Q: What is the target, and where does the binder sit?

A: It is a cyclic nucleotide-binding domain-containing protein from Spirochaetota. The binder, a nanobody, covers its N-terminus and neighbouring strands, loops and helices. Structures and outcomes here are computed, so real binding may differ.

Q: The target sequence is: MAQRVLLYKANERIIEAGKLESRMYIILEGVVEISLSDRQNSVVVAELKKGDFFGEISLFNNSPRSATVTAVQDVKLAYIDNIDQLKAFLMRNPAFAAKMVHILAQRLAKTDAILMGKVSELNRLKLTRDV

The starting nanobody is: QVQLVESGGRLVQTGGSLRLSCAASGDIRRISEMGWFRQAPGKEREFVAAIWIDQGFLYYADSVAGRFTISRDNAKNTVALQMNSLKPEDTAIYYCAAERKSPSGTYTDYWGQGTQVTVSS

Predicted complex (target, then binder):
């Protein structure tokens, strides 16, 4: 009976990096993994579980997908196709709106910490004479 | 084996309010979603409102947003639909529905018998 719900099997890709899609997802059941890739490498950077969301950056910015999202186990997802649908959902679910802001703040803080670590590593490598 | 029983449907005037209730019984563990659908004479059954039990998420059809409120009773086995600002187009049989996930991971839908709501001009 689910409205605006999709089911994915373990190991199925839900989002592919670089695709021009704007749909946002909310995890109702299961676990997904987020991976980033450059030209030759793919790195898992996070796992998301029930209550988490993904795909929001493309929804907000109308930009290509920044990451690949793959089901780790069977998953059940709610989906939101545009900003108007997101607004309507948040107006009816203010506790989730607050949680979404909190999660985004946590993700930003984590990204800042990783960036600072990379800057520090780069500065050390500038002092290295390795060939 | 989930049984759903609706109550509260009756005749009301346009602009009036009505509260529907749905009680679930039987094997009510693993119910993942409960909600309301309606069917007007000569029309397809349509979604009205739902709640995802674990998260408490609510969502509504556009036609009822702002007028109807779905809620879950303190007993956790009952879901209610508060209907305000009723219009003649809200006239329908209202069905309670529940989604249950089996231990094997299969989703099964259960339906009540329906309760008649009639909104007079």
């Amino acid at each position: 009976m689910a409205q605006r719900v999709l089911l994915y099997k373990a190991n199925e890709r839900i989002i592919e990096a670089g695709k021009l899609e704007s749909r946002m997802y909310i995890i109702l059941e299961g676990v997904v993994e987020i991976s980033l890739s450059d030209r030759q490498n793919s790195v898992v950077v996070a796992e998301l579980k029930k209550g988490d969301f993904f795909g929001e950056i493309s929804l907000f910015n109308n930009s290509p997908r920044s990451a690949t999202v793959t089901a780790v186990q069977d998953v059940k997802l709610a989906y939101i196709d545009n900003i108007d649908q997101l607004k309507a959902f948040l107006m009816r679910n203010p506790a989730f709106a607050a949680k979404m802001v909190h999660i985004l703040a946590q993700r930003l803080a984590k990204t800042d910490a990783i960036l600072m670590g990379k800057v520090s590593e780069l500065n050390r490598l500038k002092l290295t004479r390795d060939v | 084996q989930v049984q759903l029983v609706e109550s509260g449907g009756r005749l009301v005037q346009t602009g009036g309010s009505l509260r529907l209730s749905c009680a679930a019984s039987g094997d009510i563990r693993r119910i993942s979603e409960m909600g309301w659908f309606r069917q007007a004479p000569g029309k397809e059954r349509e979604f009205v409102a739902a709640i995802w039990i674990d998260q408490g998420f609510l969502y509504y059809a556009d036609s009822v947003a702002g007028r109807f409120t779905i809620s879950r009773d303190n007993a956790k086995n009952t879901v209610a639909l508060q209907m305000n600002s009723l219009k003649p187009e809200d006239t329908a049989i209202y069905y309670c529905a529940a989604e249950r996930k089996s231990p094997s991971g299969t989703y099964t839908d259960y339906w009540g018998q329906g309760t008649q709501v009639t909104v007079s001009s």

How are edits judged?

A: Each round is compared with the incumbent, the best design so far, and its edits carry forward only if they beat it. Numbering is sequential along each chain, not by an antibody scheme.

Q: The first round edits binder S32, in CDR1, which grazes target K76. Is predicted binding enhanced by S32V?

A: No, predicted binding is essentially unaltered. Valine only brushes target E29 and K76, probably too lightly to matter.

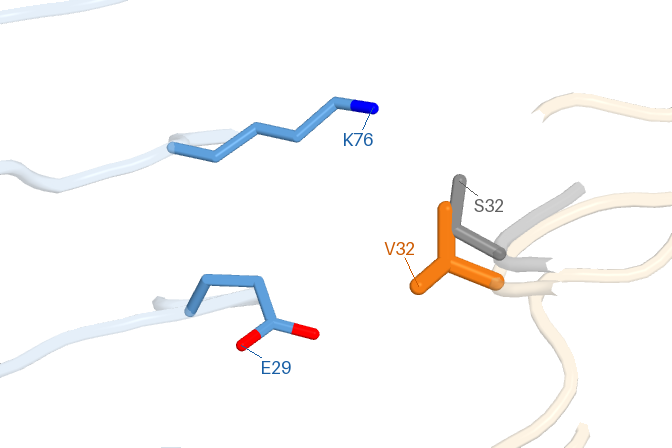
S32V near target E29 and K76, with old side chains gray, new ones orange and target residues blue. Each close-up shows one of several predicted models, with close polar atoms joined by dashes; only those that persist from model to model count as bonds in the text.

Q: Binder I28, in CDR1, has no steady contact. Q55, in CDR2, lies against target L28 and K50 and hydrogen-bonds to L28's backbone. Is I28T with Q55L expected to improve, impair or maintain binding?

A: It is predicted to improve binding, and this variant becomes the incumbent. T28 stays off the target, while L55 loses the hydrogen bond but packs against target L28, K50 and G51. Nonpolar packing may suit that patch, though neither edit is tested alone.

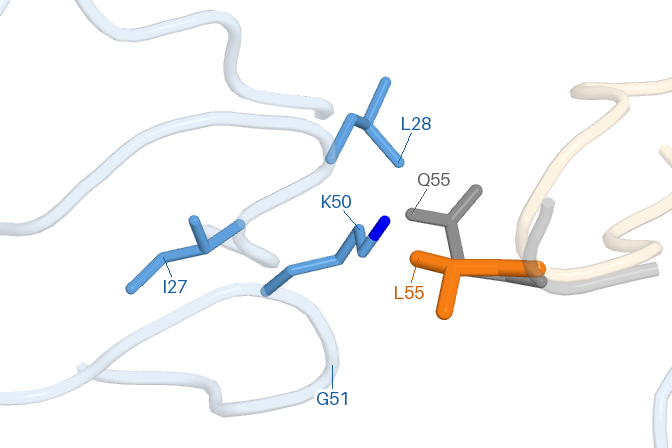
Q55L with target I27, L28, K50 and G51.

Q: Binder F57, in CDR2, contacts target I26, L28, F89 and F96. Y107, in CDR3, touches target L7 and K76 and hydrogen-bonds to E29. Is F57Y with Y107E expected to bind less well than the incumbent?

A: Yes, weaker binding is predicted. Y57 keeps only F89 and F96. E107 forms a salt bridge with K76, but gives up the ring's packing and sits near the like-charged E29, either of which could contribute.

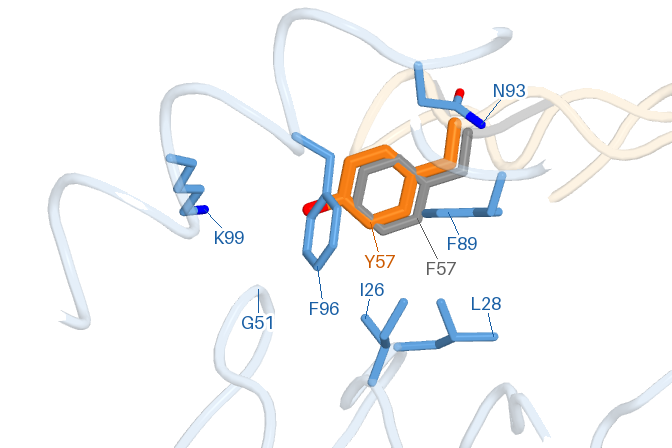
F57Y with target I26, L28, F89 and F96 among the residues drawn.

Q: Binder E99, in CDR3, forms a salt bridge with target K76. Does E99R gain or lose predicted affinity?

A: It loses a great deal of predicted affinity, and no reliable pose emerges. Reversing the charge presumably turns attraction to K76 into repulsion.

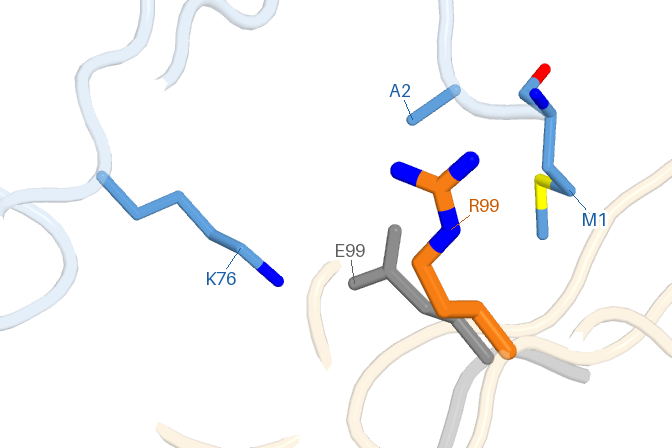
E99R with target M1, A2 and K76.

Q: In CDR2, binder D54 pairs with target K50, close to the like-charged E29, and L58 makes a backbone hydrogen bond to target N93. Does D54Y with L58Q show enhanced computed affinity?

A: No, predicted affinity is greatly diminished, and the placement is uncertain. Tyrosine cannot keep the salt bridge, but the edits' effects cannot be separated.

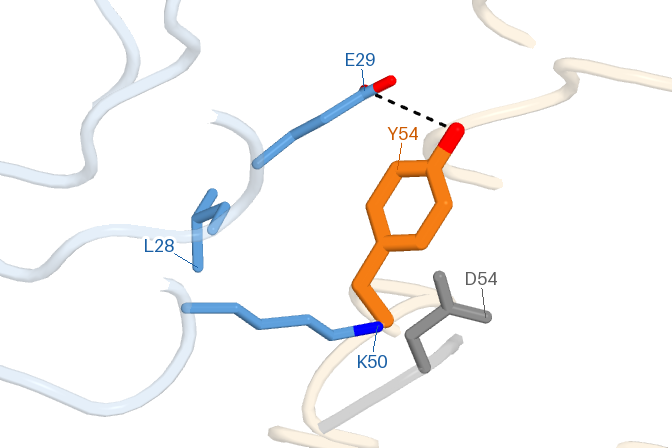
D54Y with target L28, E29 and K50.

Q: Binder Y59, in CDR2, rests on target Q3. D109, in CDR3, lies against target M1 and hydrogen-bonds to its backbone. Does Y59P with D109F leave modelled binding unchanged?

A: No, predicted binding drops sharply, leaving no trustworthy pose. Proline may distort the binder's strand, and phenylalanine's side chain cannot make aspartate's hydrogen bond.

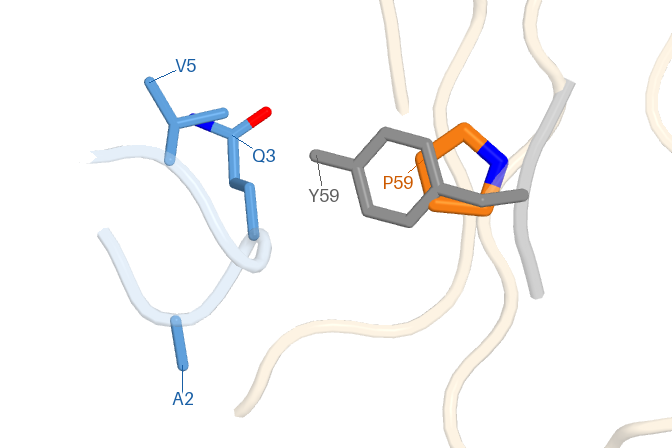
Y59P with target A2, Q3 and V5.

Q: Binder D54 still pairs with target K50, and D109 with M1. Is computed binding enhanced by D54S with D109E?

A: No, it is predicted to diminish. E109 keeps both kinds of contact with M1, whereas S54 only skims target L28 and K50. The missing salt bridge is the likelier cause, though unproven.

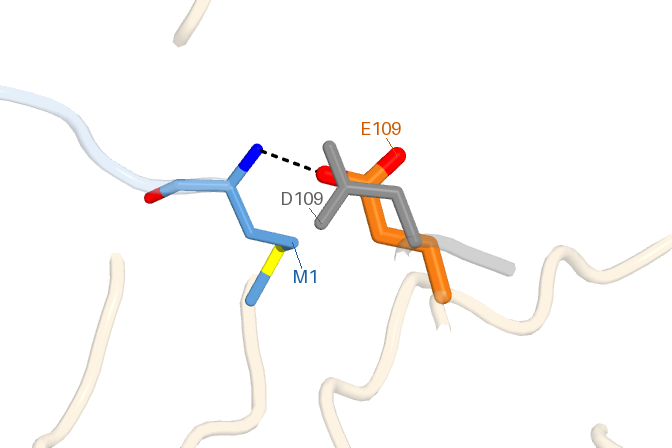
D109E with target M1.

Q: Binder W52, in CDR2, covers target V5, L28, A78 and F89, next to F57's nonpolar patch. What is the estimate for W52M with F57E?

A: It is expected to impair binding severely, and the complex cannot be modelled with confidence. Losing both rings and putting a charge among hydrophobic residues plausibly undoes the core of the interface.

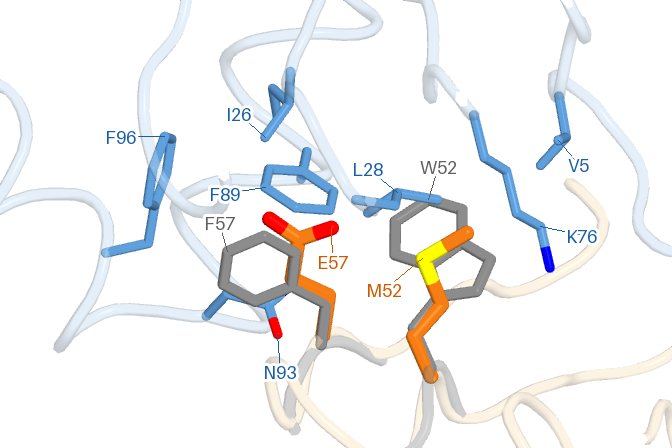
W52M and F57E laid onto the earlier design's pose, with target V5, I26, L28, F89 and F96 among the residues drawn.

Q: Back at binder S32, which grazes target K76, is S32G expected to bind less well?

A: No, comparable binding is predicted. Glycine has no steady contact. With valine also neutral, this side chain seems to contribute little.

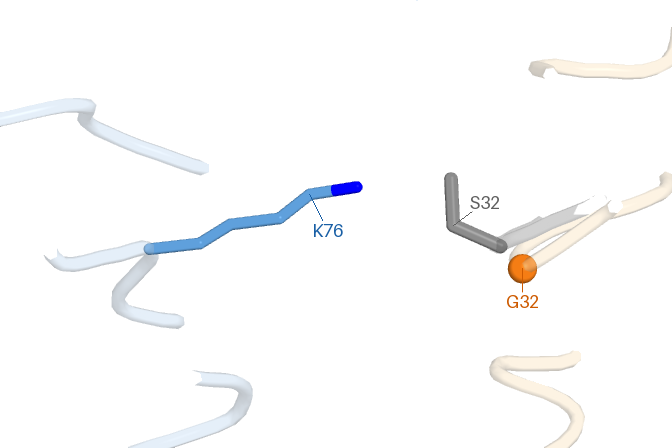
S32G near target K76.

Q: Binder A97, in CDR3, touches target M1, as does D109. Does A97F with D109F gain or lose modelled affinity?

A: It loses predicted affinity. F97 makes no lasting contact, and F109 lies against M1 without the hydrogen bond. Binder W52 also loses target A78, and Y107 loses L7, suggesting that the added bulk shifts the fit.

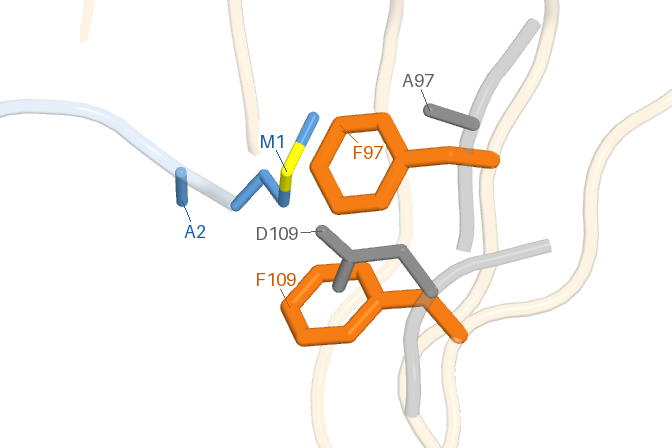
A97F and D109F with target M1 and A2.

Q: Binder L58 bonds through its backbone to target N93, and D109 to M1's backbone. Is L58T with D109P expected to show enhanced affinity?

A: No, predicted affinity is much diminished. T58 keeps the N93 bond, and both it and binder F68 gain hydrogen bonds to target R92. P109, however, lets go of M1 and may disturb CDR3, making it the likelier culprit.

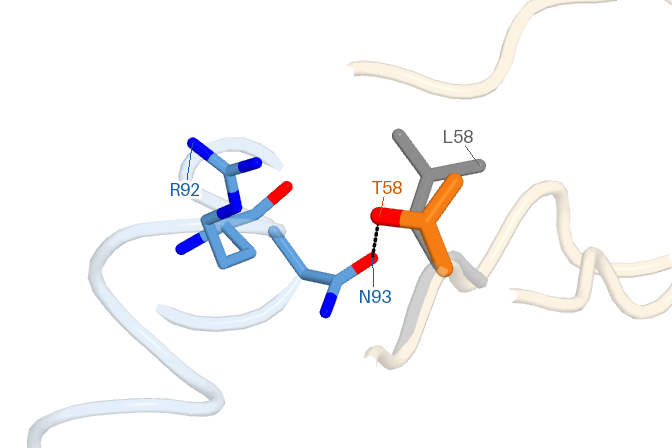
L58T with target R92 and N93.

Q: Binder Y107 touches target L7 and K76 and hydrogen-bonds to E29. Does Y107S leave computed binding unchanged?

A: No, predicted binding falls steeply. Serine holds none of those contacts. It has a hydroxyl too, but apparently needs tyrosine's ring for reach and packing.

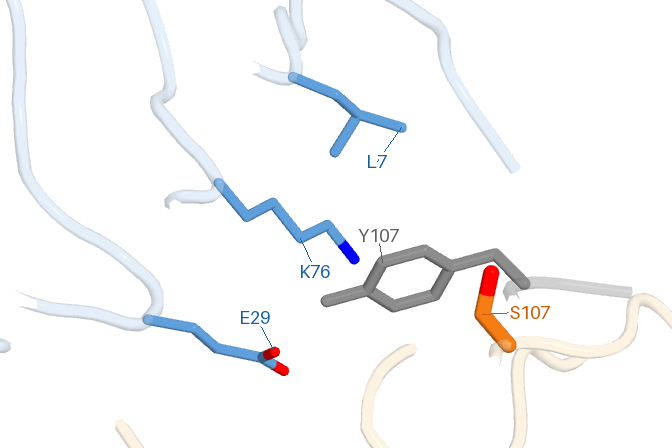
Y107S with target L7, E29 and K76.

Q: Binder F57 contacts target I26, L28, F89 and F96. Is modelled binding enhanced by F57L?

A: Yes, predicted binding is enhanced, and this becomes the incumbent. L57 keeps F89 and F96, trading I26 and L28 for N93, while framework F68 gains a backbone hydrogen bond to target R92. The smaller nonpolar side chain may let the binder settle closer to that helix.

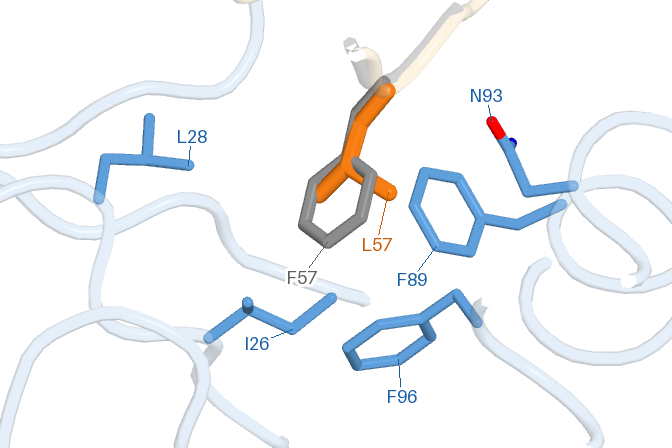
F57L with target I26, L28, F89, N93 and F96.

Q: Binder E99 retains its salt bridge to target K76. Is E99Y expected to improve, impair or maintain binding?

A: It is predicted to impair binding. Y99 lies against target M1 instead, and binder D109 loses its packing there. Together with E99R, this suggests that K76 wants an acidic partner.

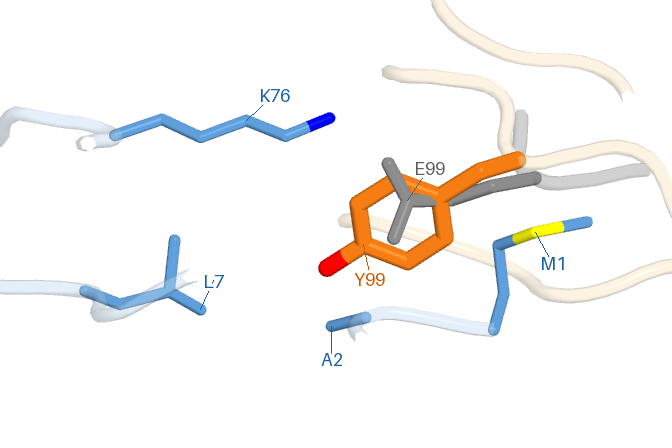
E99Y with target M1, A2, L7 and K76.

Q: Binder E33, in CDR1, now only brushes target M1, A2 and K76. Is E33A predicted to bind less well than the incumbent?

A: Yes, weaker binding is expected. A33 just grazes M1. Binder Y59 takes over target A78 and F89 from W52, and L57 loses N93. E33 may support the arrangement indirectly, since its own contacts explain little.

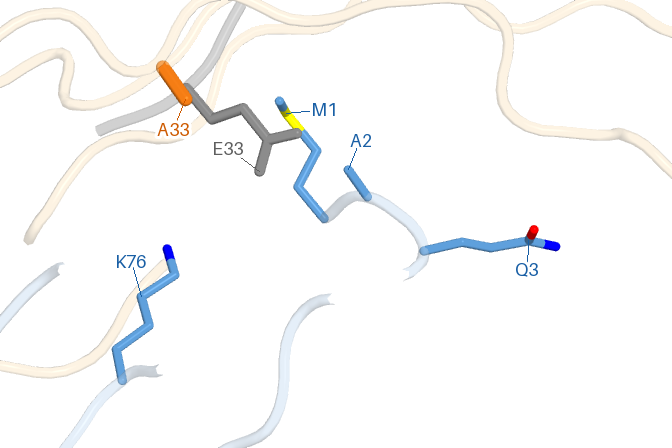
E33A with target M1, A2, Q3 and K76.

Q: Binder T106, in CDR3, has no steady target contact. Does T106E gain or lose computed affinity?

A: Neither; predicted affinity is about the same. Glutamate also stays clear of the target, so its charge probably matters little.

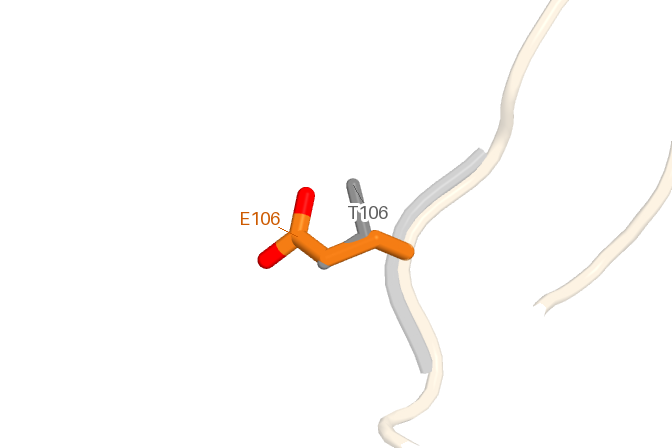
T106E, with no target residue close enough to draw.

Q: Binder E33 brushes target M1, A2 and K76, and W52 covers V5, L28, A78 and F89. Does E33A with W52Y show enhanced modelled affinity?

A: No, predicted affinity is diminished. A33 again grazes M1, and Y52 contacts target A2, V5 and L28. Binder Y59 takes A78 and F89, L57 loses N93, and D62 gains a salt bridge to target R4. E33A alone already does worse, so tyrosine's own effect is unclear.

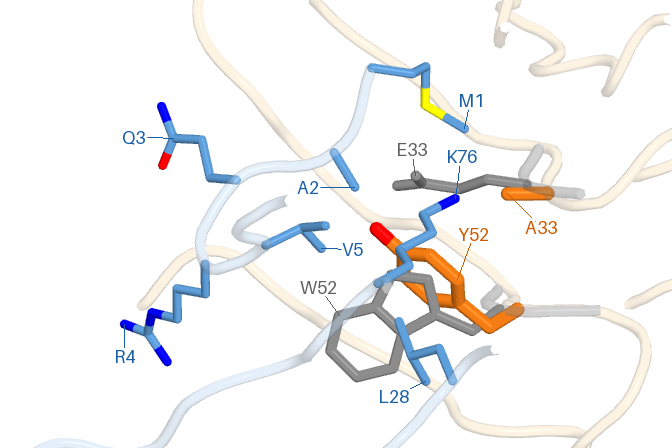
E33A and W52Y with target M1, A2, Q3, R4, V5, L28 and K76.

Q: Which design is best overall?

A: The one carrying I28T, Q55L and F57L. It is predicted to bind far better than the start, with moderate confidence in its interface.

Its sequence is: QVQLVESGGRLVQTGGSLRLSCAASGDTRRISEMGWFRQAPGKEREFVAAIWIDLGLLYYADSVAGRFTISRDNAKNTVALQMNSLKPEDTAIYYCAAERKSPSGTYTDYWGQGTQVTVSS

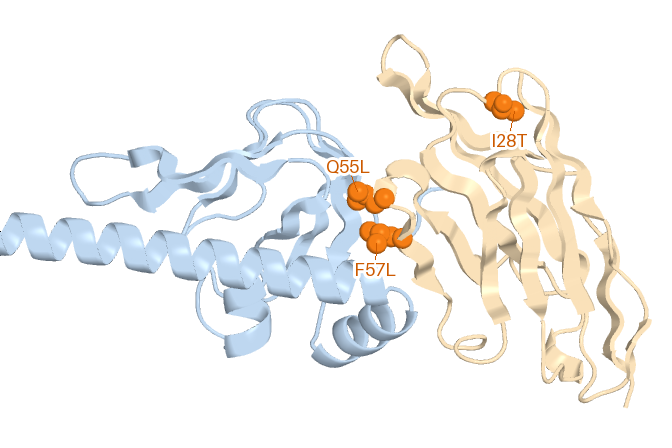
The final complex, with the target pale blue, the binder pale orange and side chains that differ from the start as orange spheres.

Q: What does this target want from a binder?

A: The predictions favor a nonpolar CDR2 surface: W52 over target V5, L28, A78 and F89, L55 beside L28 and G51, and leucine rather than phenylalanine at 57, against F89 and F96. Around it they favor matched polar partners: binder E99 for target K76, Y107 for L7, E29 and K76, and probably D54 for K50 and D109 for M1. Binder K101 also pairs with target E29, though it goes untested.

E33 is worth keeping despite its light contacts, while binder positions 32 and 106 tolerate the changes tried. The predictions argue against losing the acid at 99 or the ring at 107. Less certainly, because those edits come in pairs, they also disfavor a charge at 57, prolines at 59 or 109, and extra bulk around target M1.